Scientist: The surface our nanobody covers is mostly helical, with hydrophobic side chains set among charged ones. It belongs to a homeodomain phBC6A51-type domain-containing protein from Bacteroidota, and the sequence may be just one domain.

The target is: MGNSKTLEQRRQFALLLSSGKTQKEAALIIGITEKTAGVWKKTLPSVWYIEQRIEIQRRITDALANKSMTASDIAKLTDAAVKLEKCIKYSNENPLI

The starting nanobody is: QVKLEESGGGSVQTGGSLRLTCAASGRTSDINAIGWFRQAPGKEREFVSGINSKTGSTGYADSVKGRFTISRDNAKNTVDLQMNSLKPEDTAIYYCAAFAVTLRGGRFILNEYWGQGTQVTVSS

What kind of evidence do we have?

Colleague: Structures and binding effects alike are computed, and none is measured. Numbering runs sequentially along each chain, with no antibody scheme. Each trial is compared with the reference, the best design so far, beginning with the starting nanobody.

Scientist: The first trial is K54→G + G59→A + F108→Y. In the binder's CDR2, K54 has no steady contact and G59 grazes target L28, while F108 in CDR3 rests against target E8, R11 and Q12. What happens?

Colleague: Computed binding goes up, and this becomes the reference. Y108 keeps those contacts and adds a hydrogen bond to E8. Binder A59 and A33 now pack against L28, while G54 makes no lasting contact. The hydroxyl and the added methyl plausibly help, but no swap can be credited separately.

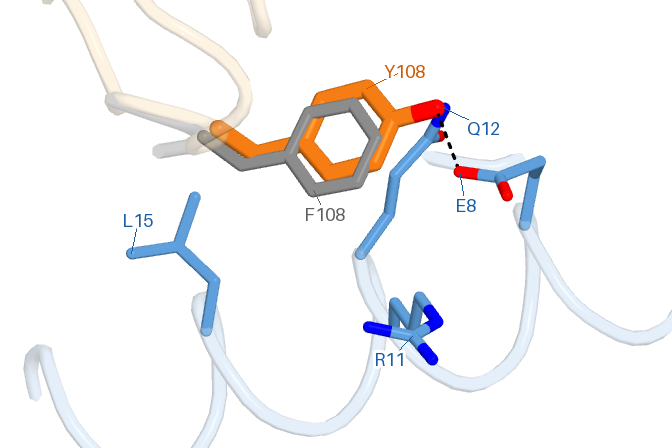
F108→Y beside target E8, R11, Q12 and L15, with the old side chain gray, the new one orange and target residues blue. Here and below, any dashes link polar atoms that lie close in one sampled model; the text counts only contacts that most of the models share.

Scientist: What about I109→T? That CDR3 isoleucine only brushes target L15.

Colleague: The predicted loss is large. Threonine still brushes L15, so the contacts don't explain it. Perhaps the larger, nonpolar isoleucine supports the loop's shape.

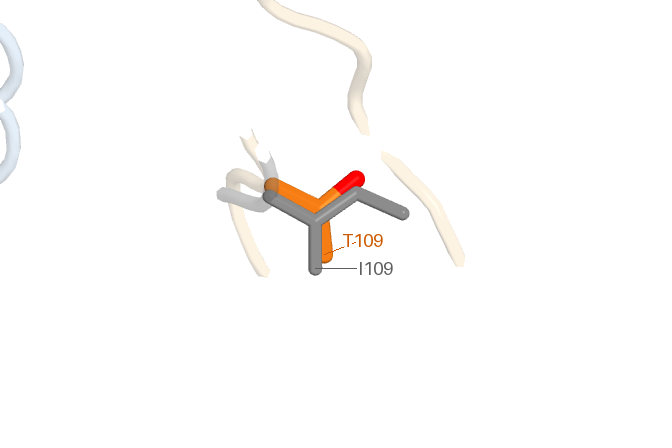
I109→T, with the old binder laid onto the new pose and no target residue near enough to draw.

Scientist: Take A59→Y + L110→V + E112→R. A59 sits against target L28. In CDR3, L110 contacts target L16 and K21, and E112 forms a salt bridge with K21.

Colleague: That variant is predicted to bind far worse, and it has no reliable placement on the target. Arginine would put a positive charge near K21, and tyrosine may crowd L28, but their effects can't be separated from the shorter side chain at 110.

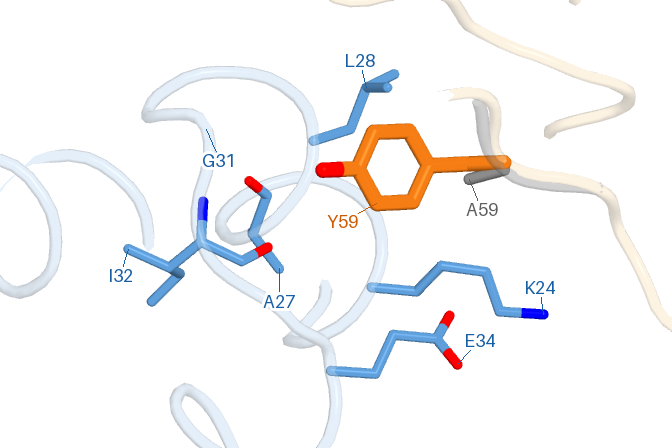
A59→Y laid onto the earlier pose, near target K24, A27, L28, G31, I32 and E34.

Scientist: And N32→S + Y108→W + L110→P? N32 in CDR1 leans on target I29, Y108 covers target E8, R11 and Q12, and L110 meets L16 and K21.

Colleague: They are predicted to weaken binding greatly, leaving the docking uncertain. Tryptophan lacks tyrosine's hydroxyl, proline restricts the backbone and serine has less reach, so any of them could contribute.

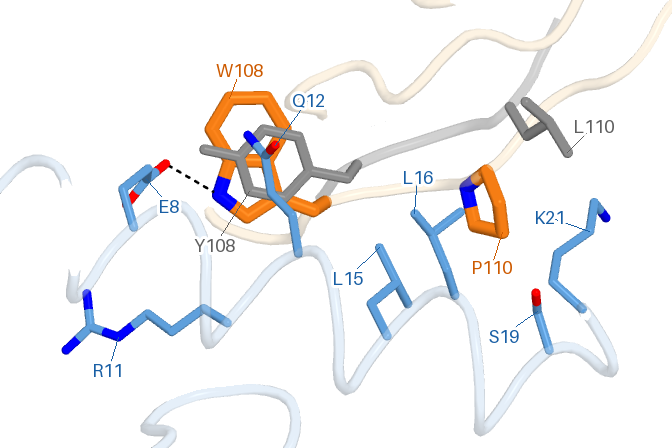
Y108→W + L110→P near target E8, R11, Q12, L15, L16, S19 and K21.

Scientist: How does V101→I fare? This CDR3 valine packs against target Q12.

Colleague: Computed binding drops sharply, and no convincing pose emerges. Isoleucine adds only one carbon, which suggests a tight fit here, either against the target or within the loop.

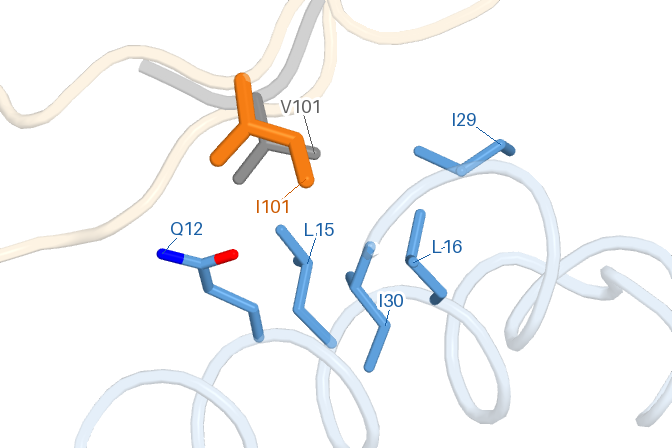
V101→I laid onto the earlier pose, near target Q12, L15, L16, I29 and I30.

Scientist: Consider N52→K in CDR2. The asparagine hydrogen-bonds to the backbone of target L28 and I29.

Colleague: It is predicted to be strongly deleterious, with no dependable binding geometry. A compact amide suits exposed backbone at the end of a helix. Lysine can donate hydrogen bonds too, but probably reaches too far to make these.

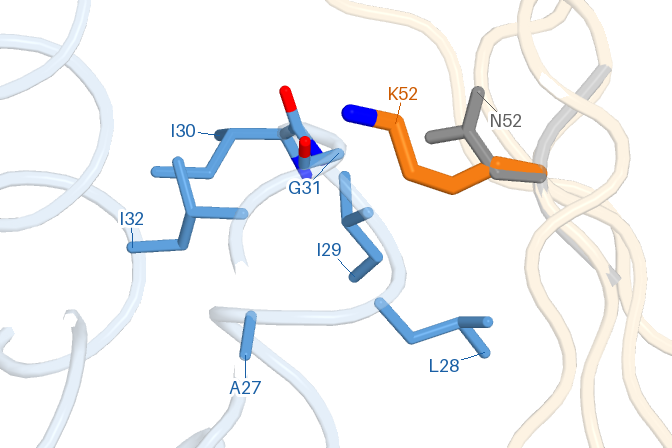
N52→K laid onto the earlier pose, near target A27 through I32.

Scientist: What does A33→M do? That CDR1 alanine lies against target L28 and I29.

Colleague: It brings a large predicted loss, and the complex can't be placed with confidence. Methionine is chemically suited to such hydrophobic neighbors, so the likely trouble is lack of room.

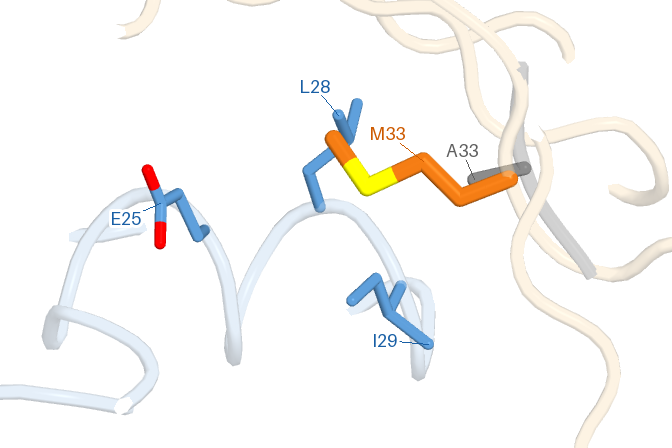
A33→M laid onto the earlier pose, near target E25, L28 and I29.

Scientist: And S57→N, where the CDR2 serine just skims target L28?

Colleague: The variant is predicted to bind worse. Asparagine skims target G31 and I32 as well as L28, but forms no firm interaction. Those glancing contacts may not repay the cost of fitting in a larger polar group.

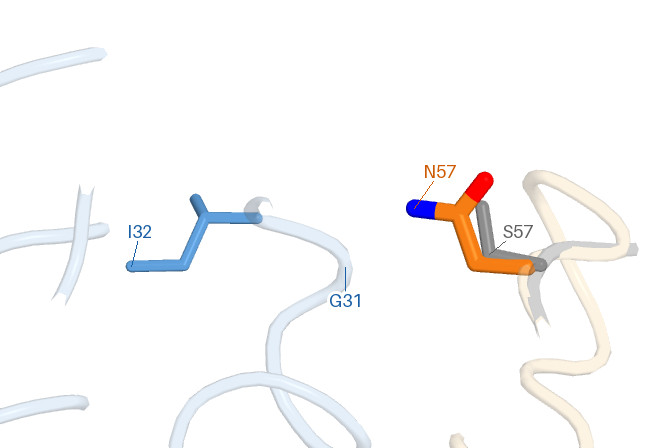
S57→N near target G31 and I32, with the old binder laid onto the new pose.

Scientist: Here is a CDR3 combination, F99→R + V101→F + L110→Y. F99 contacts target K21 and I29, V101 meets Q12, and L110 meets L16 and K21.

Colleague: Computed binding goes down steeply, with no trustworthy pose. Arginine may repel K21, and both new rings need extra space. Crowding at 101 would fit the isoleucine result, though this trial doesn't isolate it.

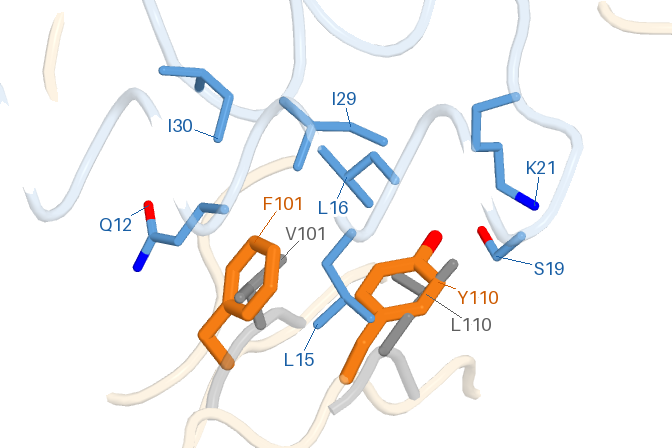
V101→F + L110→Y near target Q12, L15, L16, S19, K21, I29 and I30.

Scientist: What of A59→G + Y108→F + I109→T? A59 packs against target L28, Y108 hydrogen-bonds to E8 while covering R11 and Q12, and I109 grazes L15.

Colleague: The set is predicted to be highly deleterious, and its docking is unresolved. It restores two starting residues, but I109→T already gives a large predicted loss alone, so we learn little about those reversals.

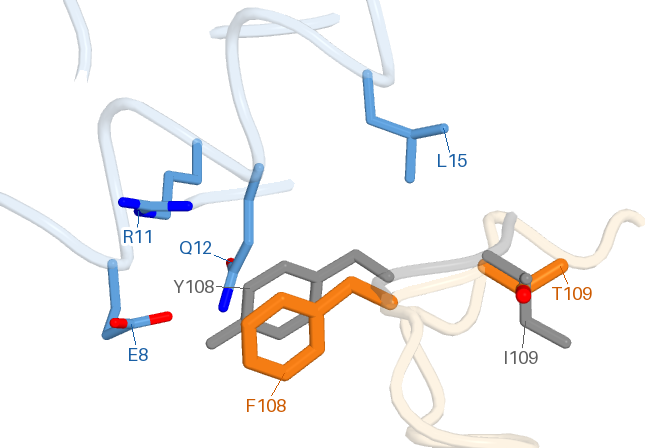
Y108→F + I109→T laid onto the earlier pose, near target E8, R11, Q12 and L15.

Scientist: Then there is A33→L + I51→V + Y108→M. A33 touches target L28 and I29, I51 in CDR2 brushes L28, and Y108 lies across E8, R11 and Q12.

Colleague: Together they are predicted to weaken binding severely, and no pose is convincing. Leucine may overfill position 33, as methionine seems to, and position 108 loses its ring and hydroxyl. Valine's share is unknown.

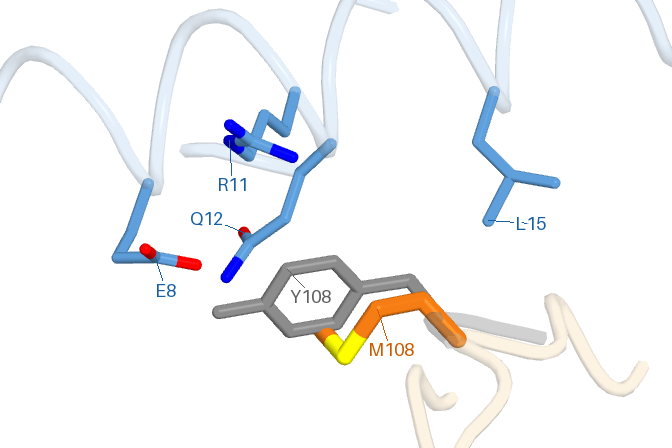
Y108→M laid onto the earlier pose, near target E8, R11, Q12 and L15.

Scientist: How about N32→K + I109→T + L110→F? N32 rests on target I29, I109 is in faint contact with L15, and L110 meets L16 and K21.

Colleague: That gives a heavy predicted loss, without a reliable arrangement of the chains. The threonine could account for it alone, so neither lysine nor phenylalanine can be judged here.

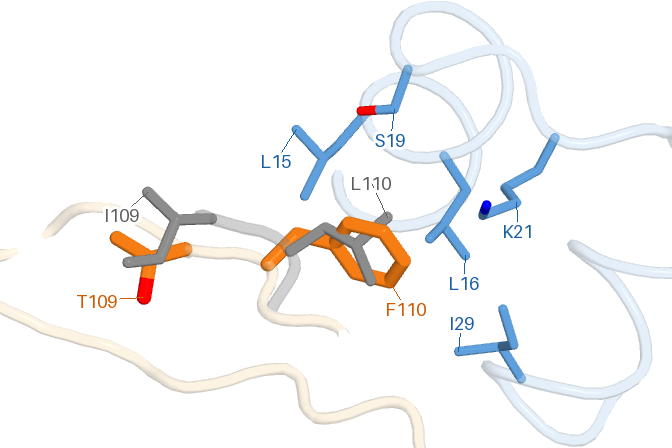
L110→F + I109→T laid onto the earlier pose, near target L15, L16, S19, K21 and I29.

Scientist: Suppose we take N52→S, changing the residue that hydrogen-bonds to the backbone of target L28 and I29.

Colleague: Computed binding falls a long way, and the placement is uncertain. Serine is polar but may be too short. Taken with lysine, this suggests that the site needs asparagine's particular reach and geometry.

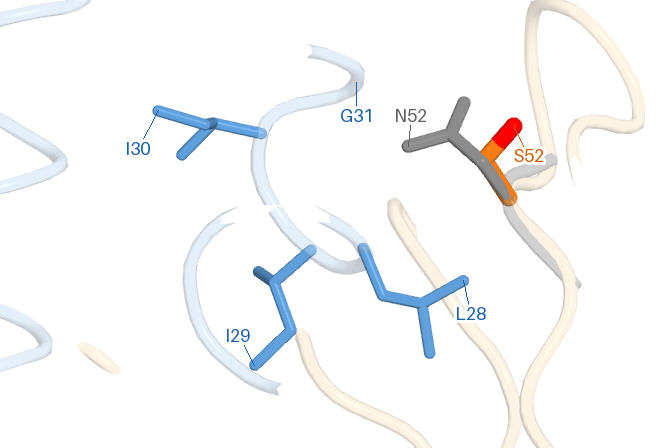
N52→S laid onto the earlier pose, near target L28, I29, I30 and G31.

Scientist: And G50→S + I51→Q + I109→V? G50 and I51 in CDR2 lightly touch target L28, as I109 does L15.

Colleague: This design is predicted to bind much worse and has no dependable pose. Such light contacts explain little. Serine might crowd L28, or the isoleucines might support the nanobody's own structure.

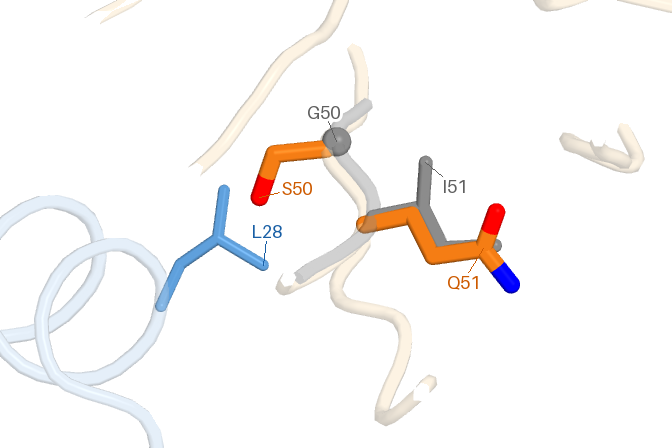
G50→S + I51→Q laid onto the earlier pose, near target L28.

Scientist: What happens with T102→P? That CDR3 threonine has no steady contact with the target.

Colleague: It is predicted to be beneficial, and the variant becomes the reference. Proline has no steady contact either, so the effect is presumably indirect. Its ring limits backbone motion and may hold CDR3 in a shape that suits the target.

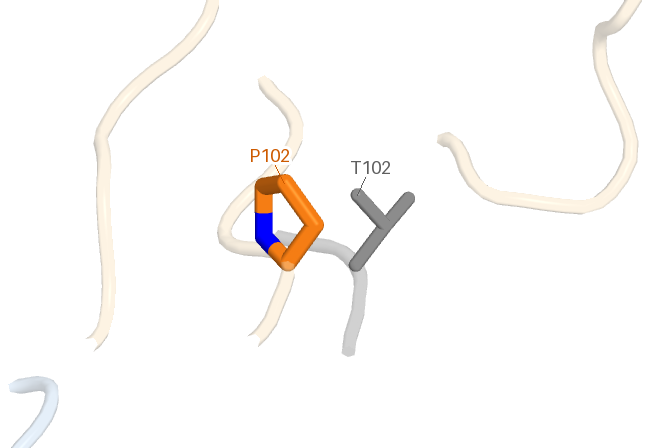
T102→P, with no target residue near enough to draw.

Scientist: From that reference, what about Y108→L? The tyrosine packs against target E8, R11 and Q12 and hydrogen-bonds to E8.

Colleague: Computed binding goes down. Leucine keeps R11 and Q12 but loses E8. The backbone hydrogen bond from binder G106 to target R11 also disappears, as does binder A59's packing against target K24. Tyrosine's reach and flat ring may help seat the wider interface.

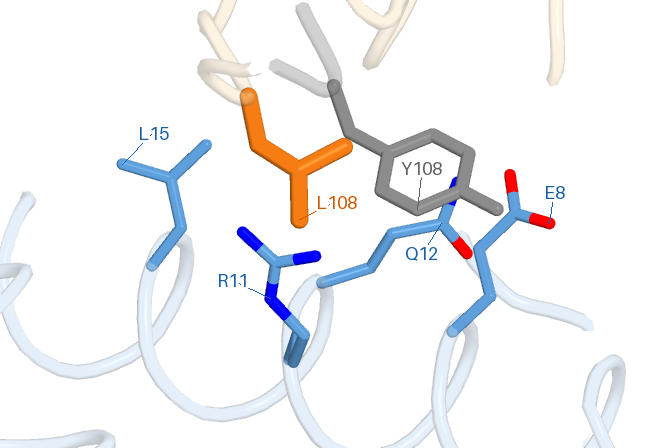
Y108→L near target E8, R11, Q12 and L15.

Scientist: And Y108→E, replacing that same ring against target E8, R11 and Q12?

Colleague: It is predicted to weaken binding greatly. Glutamate makes no steady target contact, and G106 loses its bond to R11. Any attraction to R11 is probably outweighed by lost packing and repulsion from E8.

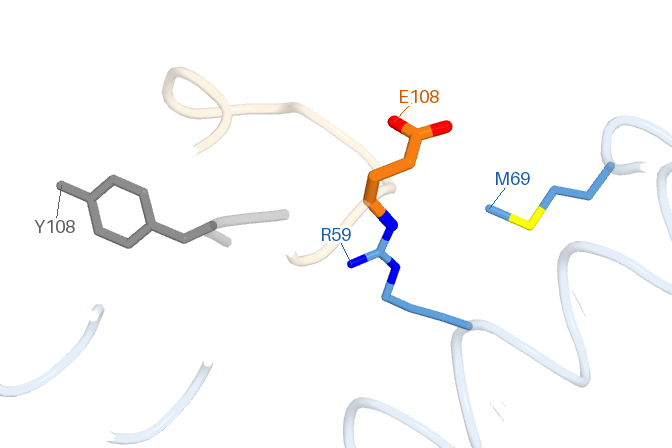
Y108→E with target R59 and M69, the old binder laid onto the new pose.

Scientist: Which design comes out best overall?

Colleague: The one carrying K54→G + G59→A + T102→P + F108→Y. It is predicted to bind far better than the start, with moderate confidence in the modelled interface.

Its sequence is: QVKLEESGGGSVQTGGSLRLTCAASGRTSDINAIGWFRQAPGKEREFVSGINSGTGSTAYADSVKGRFTISRDNAKNTVDLQMNSLKPEDTAIYYCAAFAVPLRGGRYILNEYWGQGTQVTVSS

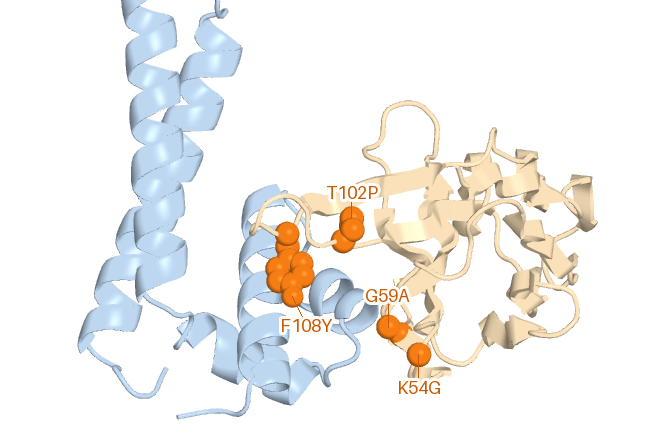
The whole final complex, with the target pale blue, the binder pale orange and side chains that differ from the start as orange spheres.

Scientist: So what does this target want from a binder?

Colleague: Around target L28 and I29, the predictions favor a close fit, with alanine at binder positions 33 and 59 and asparagine at 52 to bond with the backbone. Across target E8, R11 and Q12, they favor tyrosine at 108 and a compact valine at 101. Within CDR3, they also favor isoleucine at 109 and proline at 102, probably for loop shape.

The model further keeps the binder's hydrophobic F47 against target K24, E25 and L28, F99 against K21 and I29, and L110 against L16. Acidic binder residues D62 and E112 pair with target K24 and K21, respectively. None of these binder positions is varied alone, so their needs are less certain.

The predictions argue against added bulk at 33 or 101, lysine or serine at 52, asparagine at 57, threonine at 109, and leucine or especially glutamate at 108.